Side-chain changes at an antibody interface with an anaerobic regulatory protein

The target was the Crp-type helix-turn-helix domain of the anaerobic regulatory protein of Aggregatibacter actinomycetemcomitans.

Target sequence: MNAEERLAAFIYNLSQRYSARGFSAREFRLTMTRGDIGNYLGLTVETISRLLGRFQKLGVLSVQGKYITINNMA

Starting antibody Fv: VH: EVQLVESGGGLVQPGGSLRLSCAASGFTLGDLEMNWVRQAPGKGLEWVGEINPKFQPGTTHYAESVKGRFTISRDDSKNSLYLQMNSLKTEDTAVYYCARGGPPPPLGGGGTEEDVPWGQGTTVTVSS VL: DIVMTQTPLSLSVTPGQPASISCKSSQSLYLTSGRNPLNWVLQKPGQSPQRLIYEASNRLSGVPDRFSGSGSGTDFTLKISRVEAEDVGVYYCMQDMLYPTFGQGTKLEIK

Modelled complex:
Amino acid sequence: MNAEERLAAFIYNLSQRYSARGFSAREFRLTMTRGDIGNYLGLTVETISRLLGRFQKLGVLSVQGKYITINNMA
Amino acid sequence: EVQLVESGGGLVQPGGSLRLSCAASGFTLGDLEMNWVRQAPGKGLEWVGEINPKFQPGTTHYAESVKGRFTISRDDSKNSLYLQMNSLKTEDTAVYYCARGGPPPPLGGGGTEEDVPWGQGTTVTVSS
Amino acid sequence: DIVMTQTPLSLSVTPGQPASISCKSSQSLYLTSGRNPLNWVLQKPGQSPQRLIYEASNRLSGVPDRFSGSGSGTDFTLKISRVEAEDVGVYYCMQDMLYPTFGQGTKLEIK
Repeated sequence: MNAEERLAAFIYNLSQRYSARGFSAREFRLTMTRGDIGNYLGLTVETISRLLGRFQKLGVLSVQGKYITINNMA
Repeated sequence: EVQLVESGGGLVQPGGSLRLSCAASGFTLGDLEMNWVRQAPGKGLEWVGEINPKFQPGTTHYAESVKGRFTISRDDSKNSLYLQMNSLKTEDTAVYYCARGGPPPPLGGGGTEEDVPWGQGTTVTVSS
Repeated sequence: DIVMTQTPLSLSVTPGQPASISCKSSQSLYLTSGRNPLNWVLQKPGQSPQRLIYEASNRLSGVPDRFSGSGSGTDFTLKISRVEAEDVGVYYCMQDMLYPTFGQGTKLEIK
């Protein structure tokens, strides 16, 4: 998988783990820093930041502090 | 039934170390974002640091005032959270609480909003 | 850092009268979902803190309905419609959009 696909899969997996615990699948807390995510995925912090910025520009998700909101209704 | 119990506080000299414990019952500690919060005598509440849920594999994060001196850890087999405090200063004197981070889970299918109550706290006194 | 500023810092209220506490954040807490991660925490004398309100307006189980939270973005209010003796303590607002930060606290006393 390319970097974009790895980050998207990571966010989707978190969504499902929160959903299994009674939280929203569409809005949840990402408590890892961008450096933490980069270490986990084998990507640089700069790559994580760029991809999250792109996802926000495309309207797929919003990042506000620790909160991820998935705007995709599909 | 849901409970947090802090322990391990005491009197220590500046430069000393202490390890605080937070035992959880009635829920799985590793499923939650957890915080240490402290309160100096006569003062307000101050966040000390956090540990991520185990399904967000990563790290701990700390307030600037304690970074490099304090370490948070979790032992899932004991359902317990720890705060290792090194190089203690007089300004670290406080009651230390463990608490869940973030909101309680929303209602699911007619369920009830449940929070994890704060524990009673454990007192750390750093004095010559 | 998100700075939380409470006013007033002290209240003295006759039993049965209303009380109101304001909390302002240095940054907007408004999420695109319409939620605001703003909490109200009470510390009664000699006790540990307890959460009363989460996400600006949601009372936790066991919190009397005389407590109500409101506000959005940067301005939040906790109201007690009729103060009772058991309501004495220090009230903190706290945001958890990022790592938690607390207001200075508002001490509520019975007059």

The site spanned target helices bearing L14, Y18 and D36, strands bearing E27, R29 and Y67, and loops around F23, T31 and K66. Numbering is sequential along each chain, and antibody residues are marked heavy-chain or light-chain. All structures and outcomes were computed rather than measured, and real binding may differ.

1. The light-chain L98W form was predicted to grip the target slightly more tightly and became the current lead. In CDR-L3, leucine had rested against target G65, whereas tryptophan also reached K66, as did the neighbouring light-chain Y99. Broader coverage of this loop may account for the small gain.

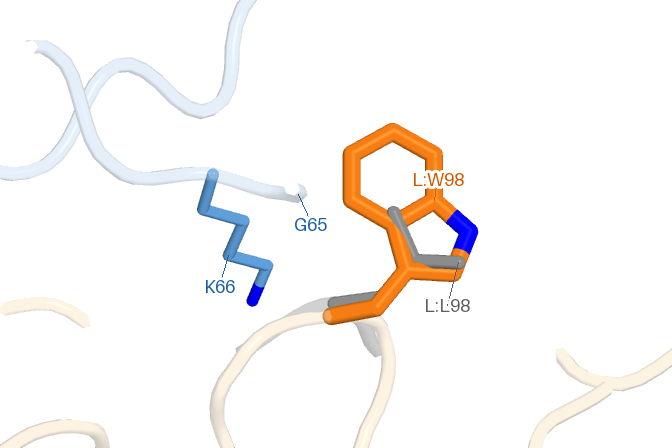
Light-chain L98W beside target G65 and K66, with the old side chain gray, the new one orange and target residues blue. Throughout, dashed lines are the polar contacts of just the one model drawn; the text goes by what most predictions agree on, which may be fewer bonds.

2. The heavy-chain E50W and K54Y mutant looked like a setback in the predictions. In CDR-H2, tryptophan replaced a salt bridge to target K66 with packing, while tyrosine made new contacts around target L14 and Y18. The antibody shifted and heavy-chain D31 lost its salt bridge to target R21, suggesting that the added bulk disturbed the surrounding fit.

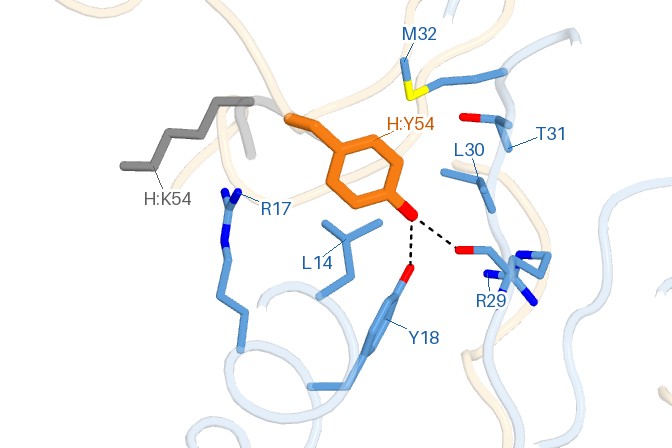
Heavy-chain K54Y with target L14, Y18, L30 and M32.

3. Computed binding for heavy-chain P105F with light-chain M97L was essentially unaltered. The CDR-L3 leucine added packing against target Q64, G65 and Y67, but the CDR-H3 phenylalanine lost target G22, and heavy-chain E33 lost its salt bridge to target K66. Gains and losses may have cancelled.

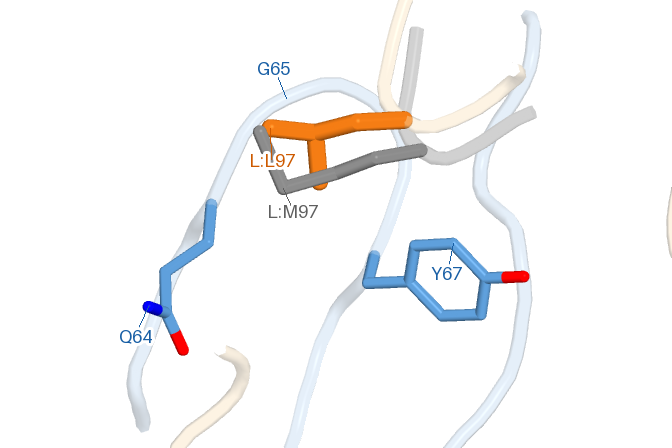
Light-chain M97L with target Q64, G65 and Y67.

4. The light-chain W98T form was expected to hold the target about as tightly as the current lead. Threonine only grazed target G65 and K66, so the tryptophan's packing appeared to be worth little, although tryptophan was retained.

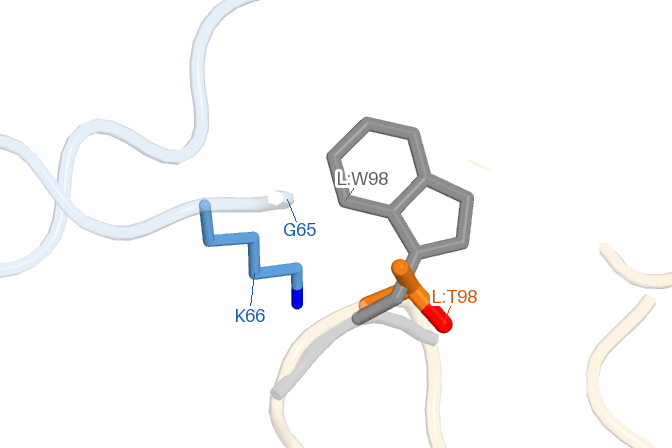
Light-chain W98T with target G65 and K66.

5. As modelled, the light-chain T32S mutant looked neutral. This CDR-L1 position kept its backbone hydrogen bond to target Q64, and serine added a bond to target T69 without evident benefit.

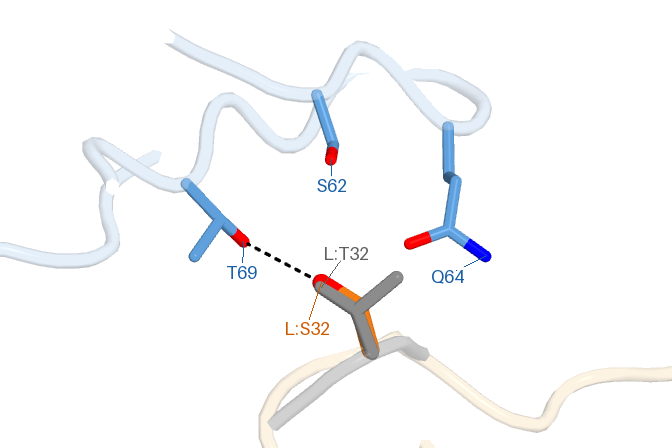
Light-chain T32S with target S62, Q64 and T69.

6. For light-chain T32S with P37L, the computation gave much the same binding. Serine kept the backbone bond to target Q64, and leucine lay against target Y67 as proline had, leaving both CDR-L1 roles intact.

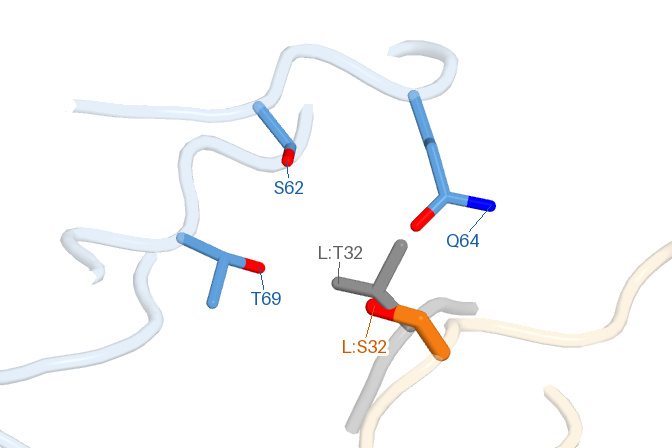
Light-chain T32S near target S62, Q64 and T69.

7. The form carrying heavy-chain L107R and light-chain M97F was predicted to grip more tightly and became the current lead. Phenylalanine preserved the backbone bond to target K66 and added packing on Q64 and G65, where glycine's lack of a side chain can let a ring approach closely. The CDR-H3 arginine gave up leucine's contact with target F23 and found no stable partner. The contacts pointed to phenylalanine, but this step did not separate the changes.

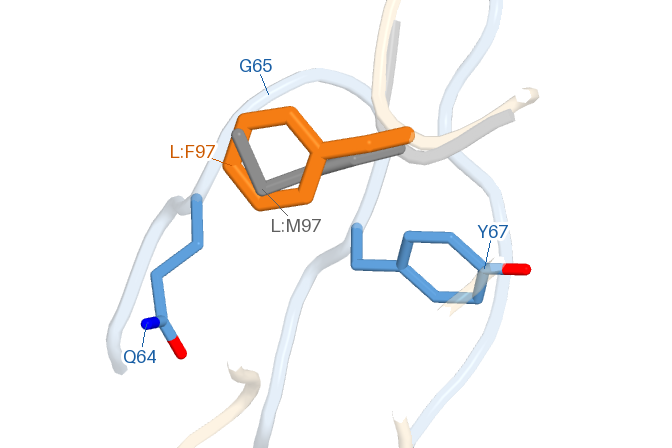
Light-chain M97F with target Q64, G65 and Y67.

8. The heavy-chain R100F and P104W mutant appeared to lose ground in the predictions. In CDR-H3, phenylalanine made no lasting contact, while tryptophan reached target Y67 and bonded through its backbone to R29. Heavy-chain Q56 meanwhile lost its packing on target L14 and L30, which may have outweighed these additions.

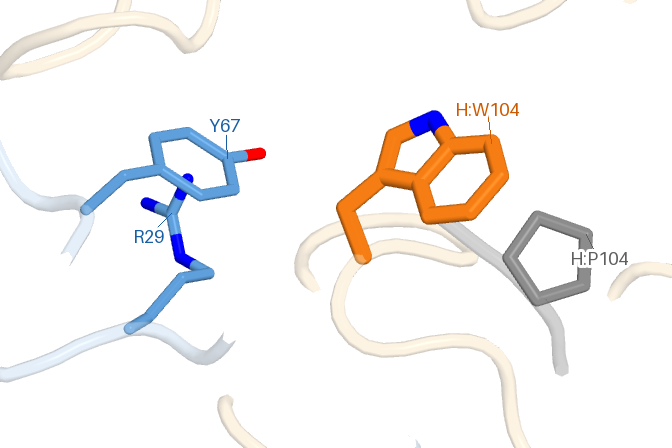
Heavy-chain P104W with target R29 and Y67, the old binder superimposed on the new pose.

9. Tighter binding was computed for heavy-chain F55M with G102P, and both were carried forward. The CDR-H2 methionine kept target R17 and Y18 while exchanging R21 for L14, and proline packed against target R29, which glycine had scarcely reached. Further along CDR-H3, heavy-chain P104 settled on target Y18 and F23, and heavy-chain P105 gained a backbone bond to target S24. A flexible methionine and a stiffer loop could each have helped; neither was tested alone.

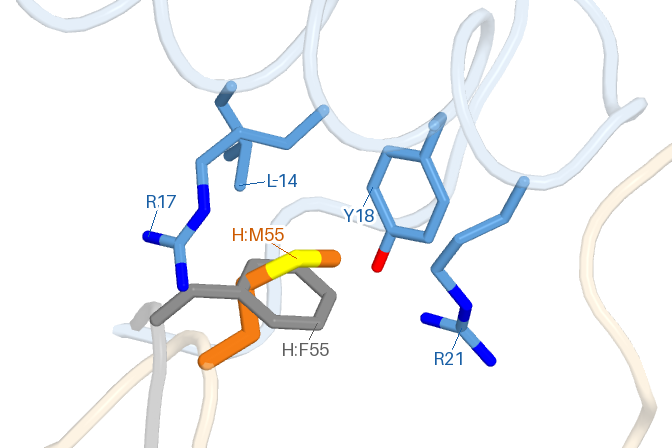
Heavy-chain F55M with target L14, R17, Y18 and R21.

10. The heavy-chain Q56N form was predicted to grip less tightly. This CDR-H2 glutamine had packed among target L14, L30, T31 and M32, hydrogen bonding to Y18, T31 and the backbone of R29, T31 and M32. Asparagine retained only the Y18, R29 and L30 contacts. One methylene shorter, it probably could not place its amide within reach of the whole network.

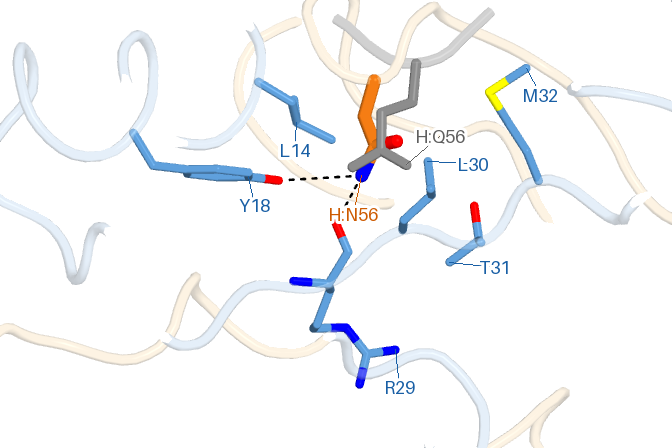
Heavy-chain Q56N with target L14, Y18 and R29 through M32.

11. Heavy-chain P57G with light-chain D96E looked, by prediction, like an even trade. The proline had only brushed target M32 and D36, so glycine forfeited little. The light-chain position bonded to target R29 through its backbone, which glutamate did equally.

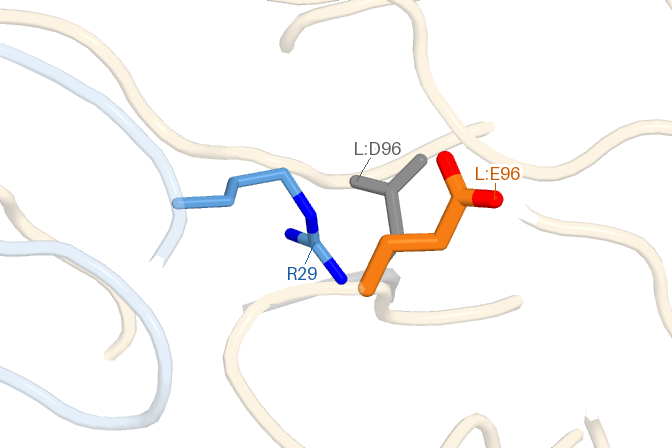
Light-chain D96E with target R29.

12. Computed binding for heavy-chain E50I with T59R was weaker. Isoleucine touched target T31 but could not form the salt bridge to K66, and arginine lost threonine's hydrogen bonds to target D36 despite its complementary charge. Removing both CDR-H2 polar attachments plausibly caused the decline.

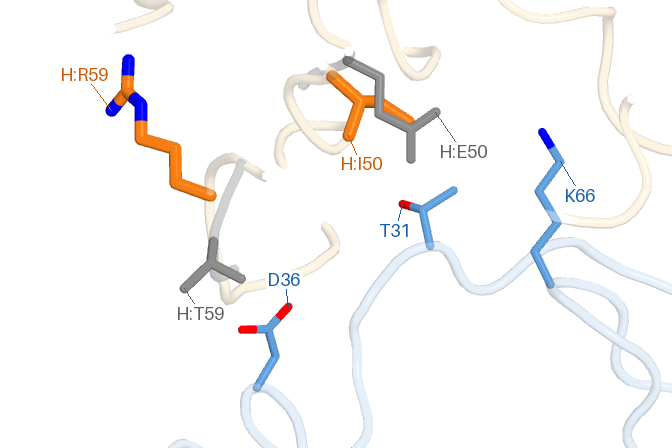
Heavy-chain E50I and T59R with target T31, D36 and K66.

13. The form with heavy-chain E50Q and light-chain T32I was expected to grip about as tightly as the current lead. Glutamine surrendered the salt bridge to target K66, while isoleucine kept the backbone bond to target Q64 and added packing on T69. That bridge was apparently either dispensable or compensated for.

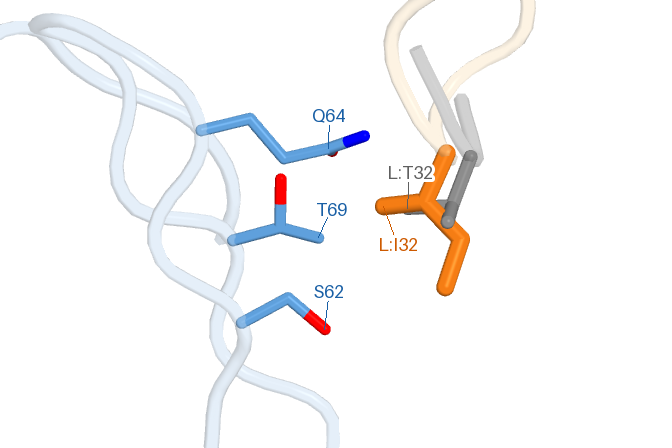
Light-chain T32I with target S62, Q64 and T69.

14. Light-chain W98T, revisited in the current lead, again looked neutral when modelled. Packing on target G65 and K66 gave way to glancing contact, supporting the inference that a large ring was not essential here.

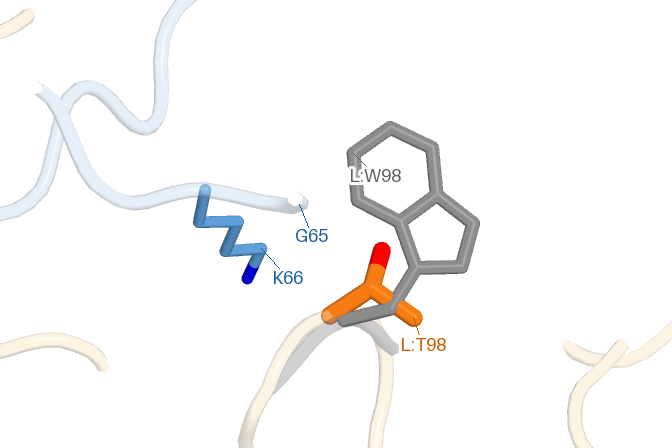
Light-chain W98T near target G65 and K66.

15. For heavy-chain R107S with light-chain F97L, the computation gave weaker binding. Arginine, which by now hydrogen bonded to target S19, yielded to a serine that bonded to the target G22 backbone and touched F23. Leucine kept target G65 and gained Y67 but lost Q64. Either exchange could have been responsible.

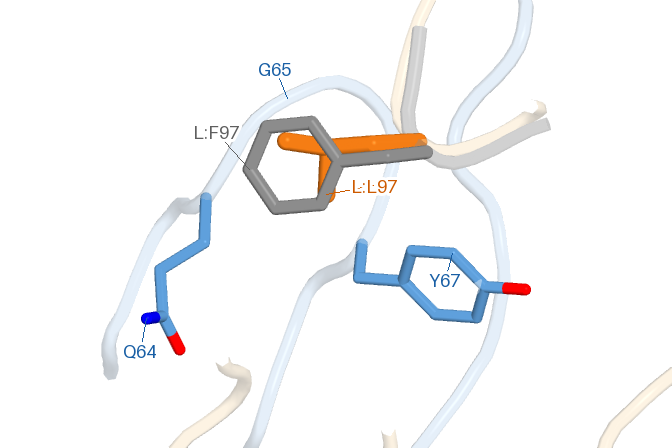
Light-chain F97L with target Q64, G65 and Y67.

16. The form with heavy-chain R107S alone was predicted to grip about as tightly as the current lead. Serine's contacts with target G22 and F23 seemingly made up for the lost S19 bonds. This implicated light-chain F97L in the preceding loss, perhaps because leucine covered target Q64 less well.

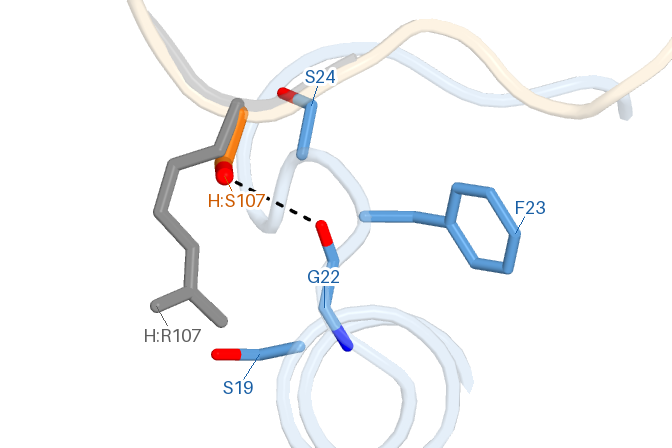
Heavy-chain R107S with target S19, G22, F23 and S24.

17. The mutant combining heavy-chain P105N and light-chain W98Q looked poorer in the predictions. Asparagine kept the backbone bond to target S24 but traded proline's packing on target E27, F28 and Y67 for hydrogen bonds to E27. Glutamine lost contact with target K66. Since threonine had been tolerated at that light-chain position, losing proline was the likelier cause, though it was not isolated.

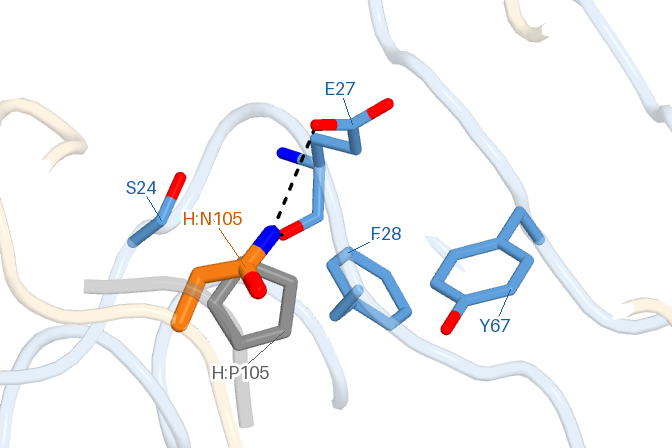
Heavy-chain P105N with target S24, E27, F28 and Y67.

18. Weaker binding was computed for heavy-chain Q56V with R107V. The CDR-H2 valine touched only target M32 and made none of glutamine's hydrogen bonds, while the CDR-H3 valine exchanged the target S19 bonds for packing on F23. In light of steps 10 and 16, the missing glutamine probably mattered more.

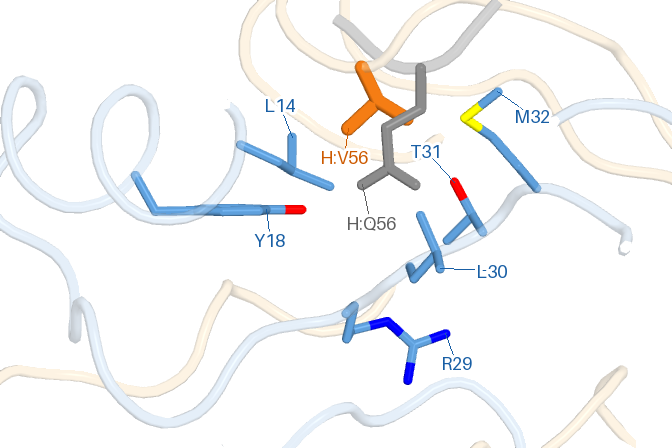
Heavy-chain Q56V with target L14, Y18 and R29 through M32.

The best design overall was that of step 9, which was predicted to bind far better than the start. It carried heavy-chain F55M, G102P and L107R with light-chain M97F and L98W.

Final sequence: VH: EVQLVESGGGLVQPGGSLRLSCAASGFTLGDLEMNWVRQAPGKGLEWVGEINPKMQPGTTHYAESVKGRFTISRDDSKNSLYLQMNSLKTEDTAVYYCARGPPPPPRGGGGTEEDVPWGQGTTVTVSS VL: DIVMTQTPLSLSVTPGQPASISCKSSQSLYLTSGRNPLNWVLQKPGQSPQRLIYEASNRLSGVPDRFSGSGSGTDFTLKISRVEAEDVGVYYCMQDFWYPTFGQGTKLEIK

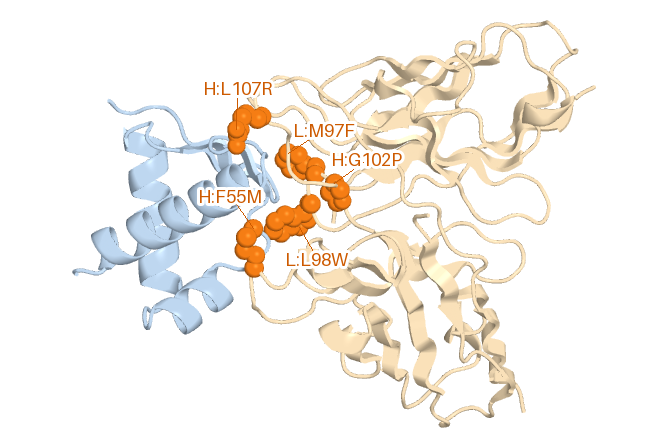
The final complex, with the target pale blue, the binder pale orange and side chains differing from the start as orange spheres.

The predictions most clearly favored glutamine at heavy-chain 56, whose amide reached target Y18 and the backbone from R29 to M32, and phenylalanine at light-chain 97, against target Q64 and G65. They favored heavy-chain M55 and P102 as a pair, on the target L14 to Y18 helix and R29 respectively, and probably heavy-chain P105 against target E27, F28 and Y67. Around these, the best design set acidic heavy-chain E33 and E50 against the basic patch of target R29 and K66, and the hydroxyl of heavy-chain T59 against target D36. Light-chain 32 and 98 and heavy-chain 107 were more permissive. The predictions disfavored a shorter side chain at heavy-chain 56, paired aromatic substitutions in CDR-H2 or CDR-H3, and the joint loss of polar contacts at heavy-chain 50 and 59.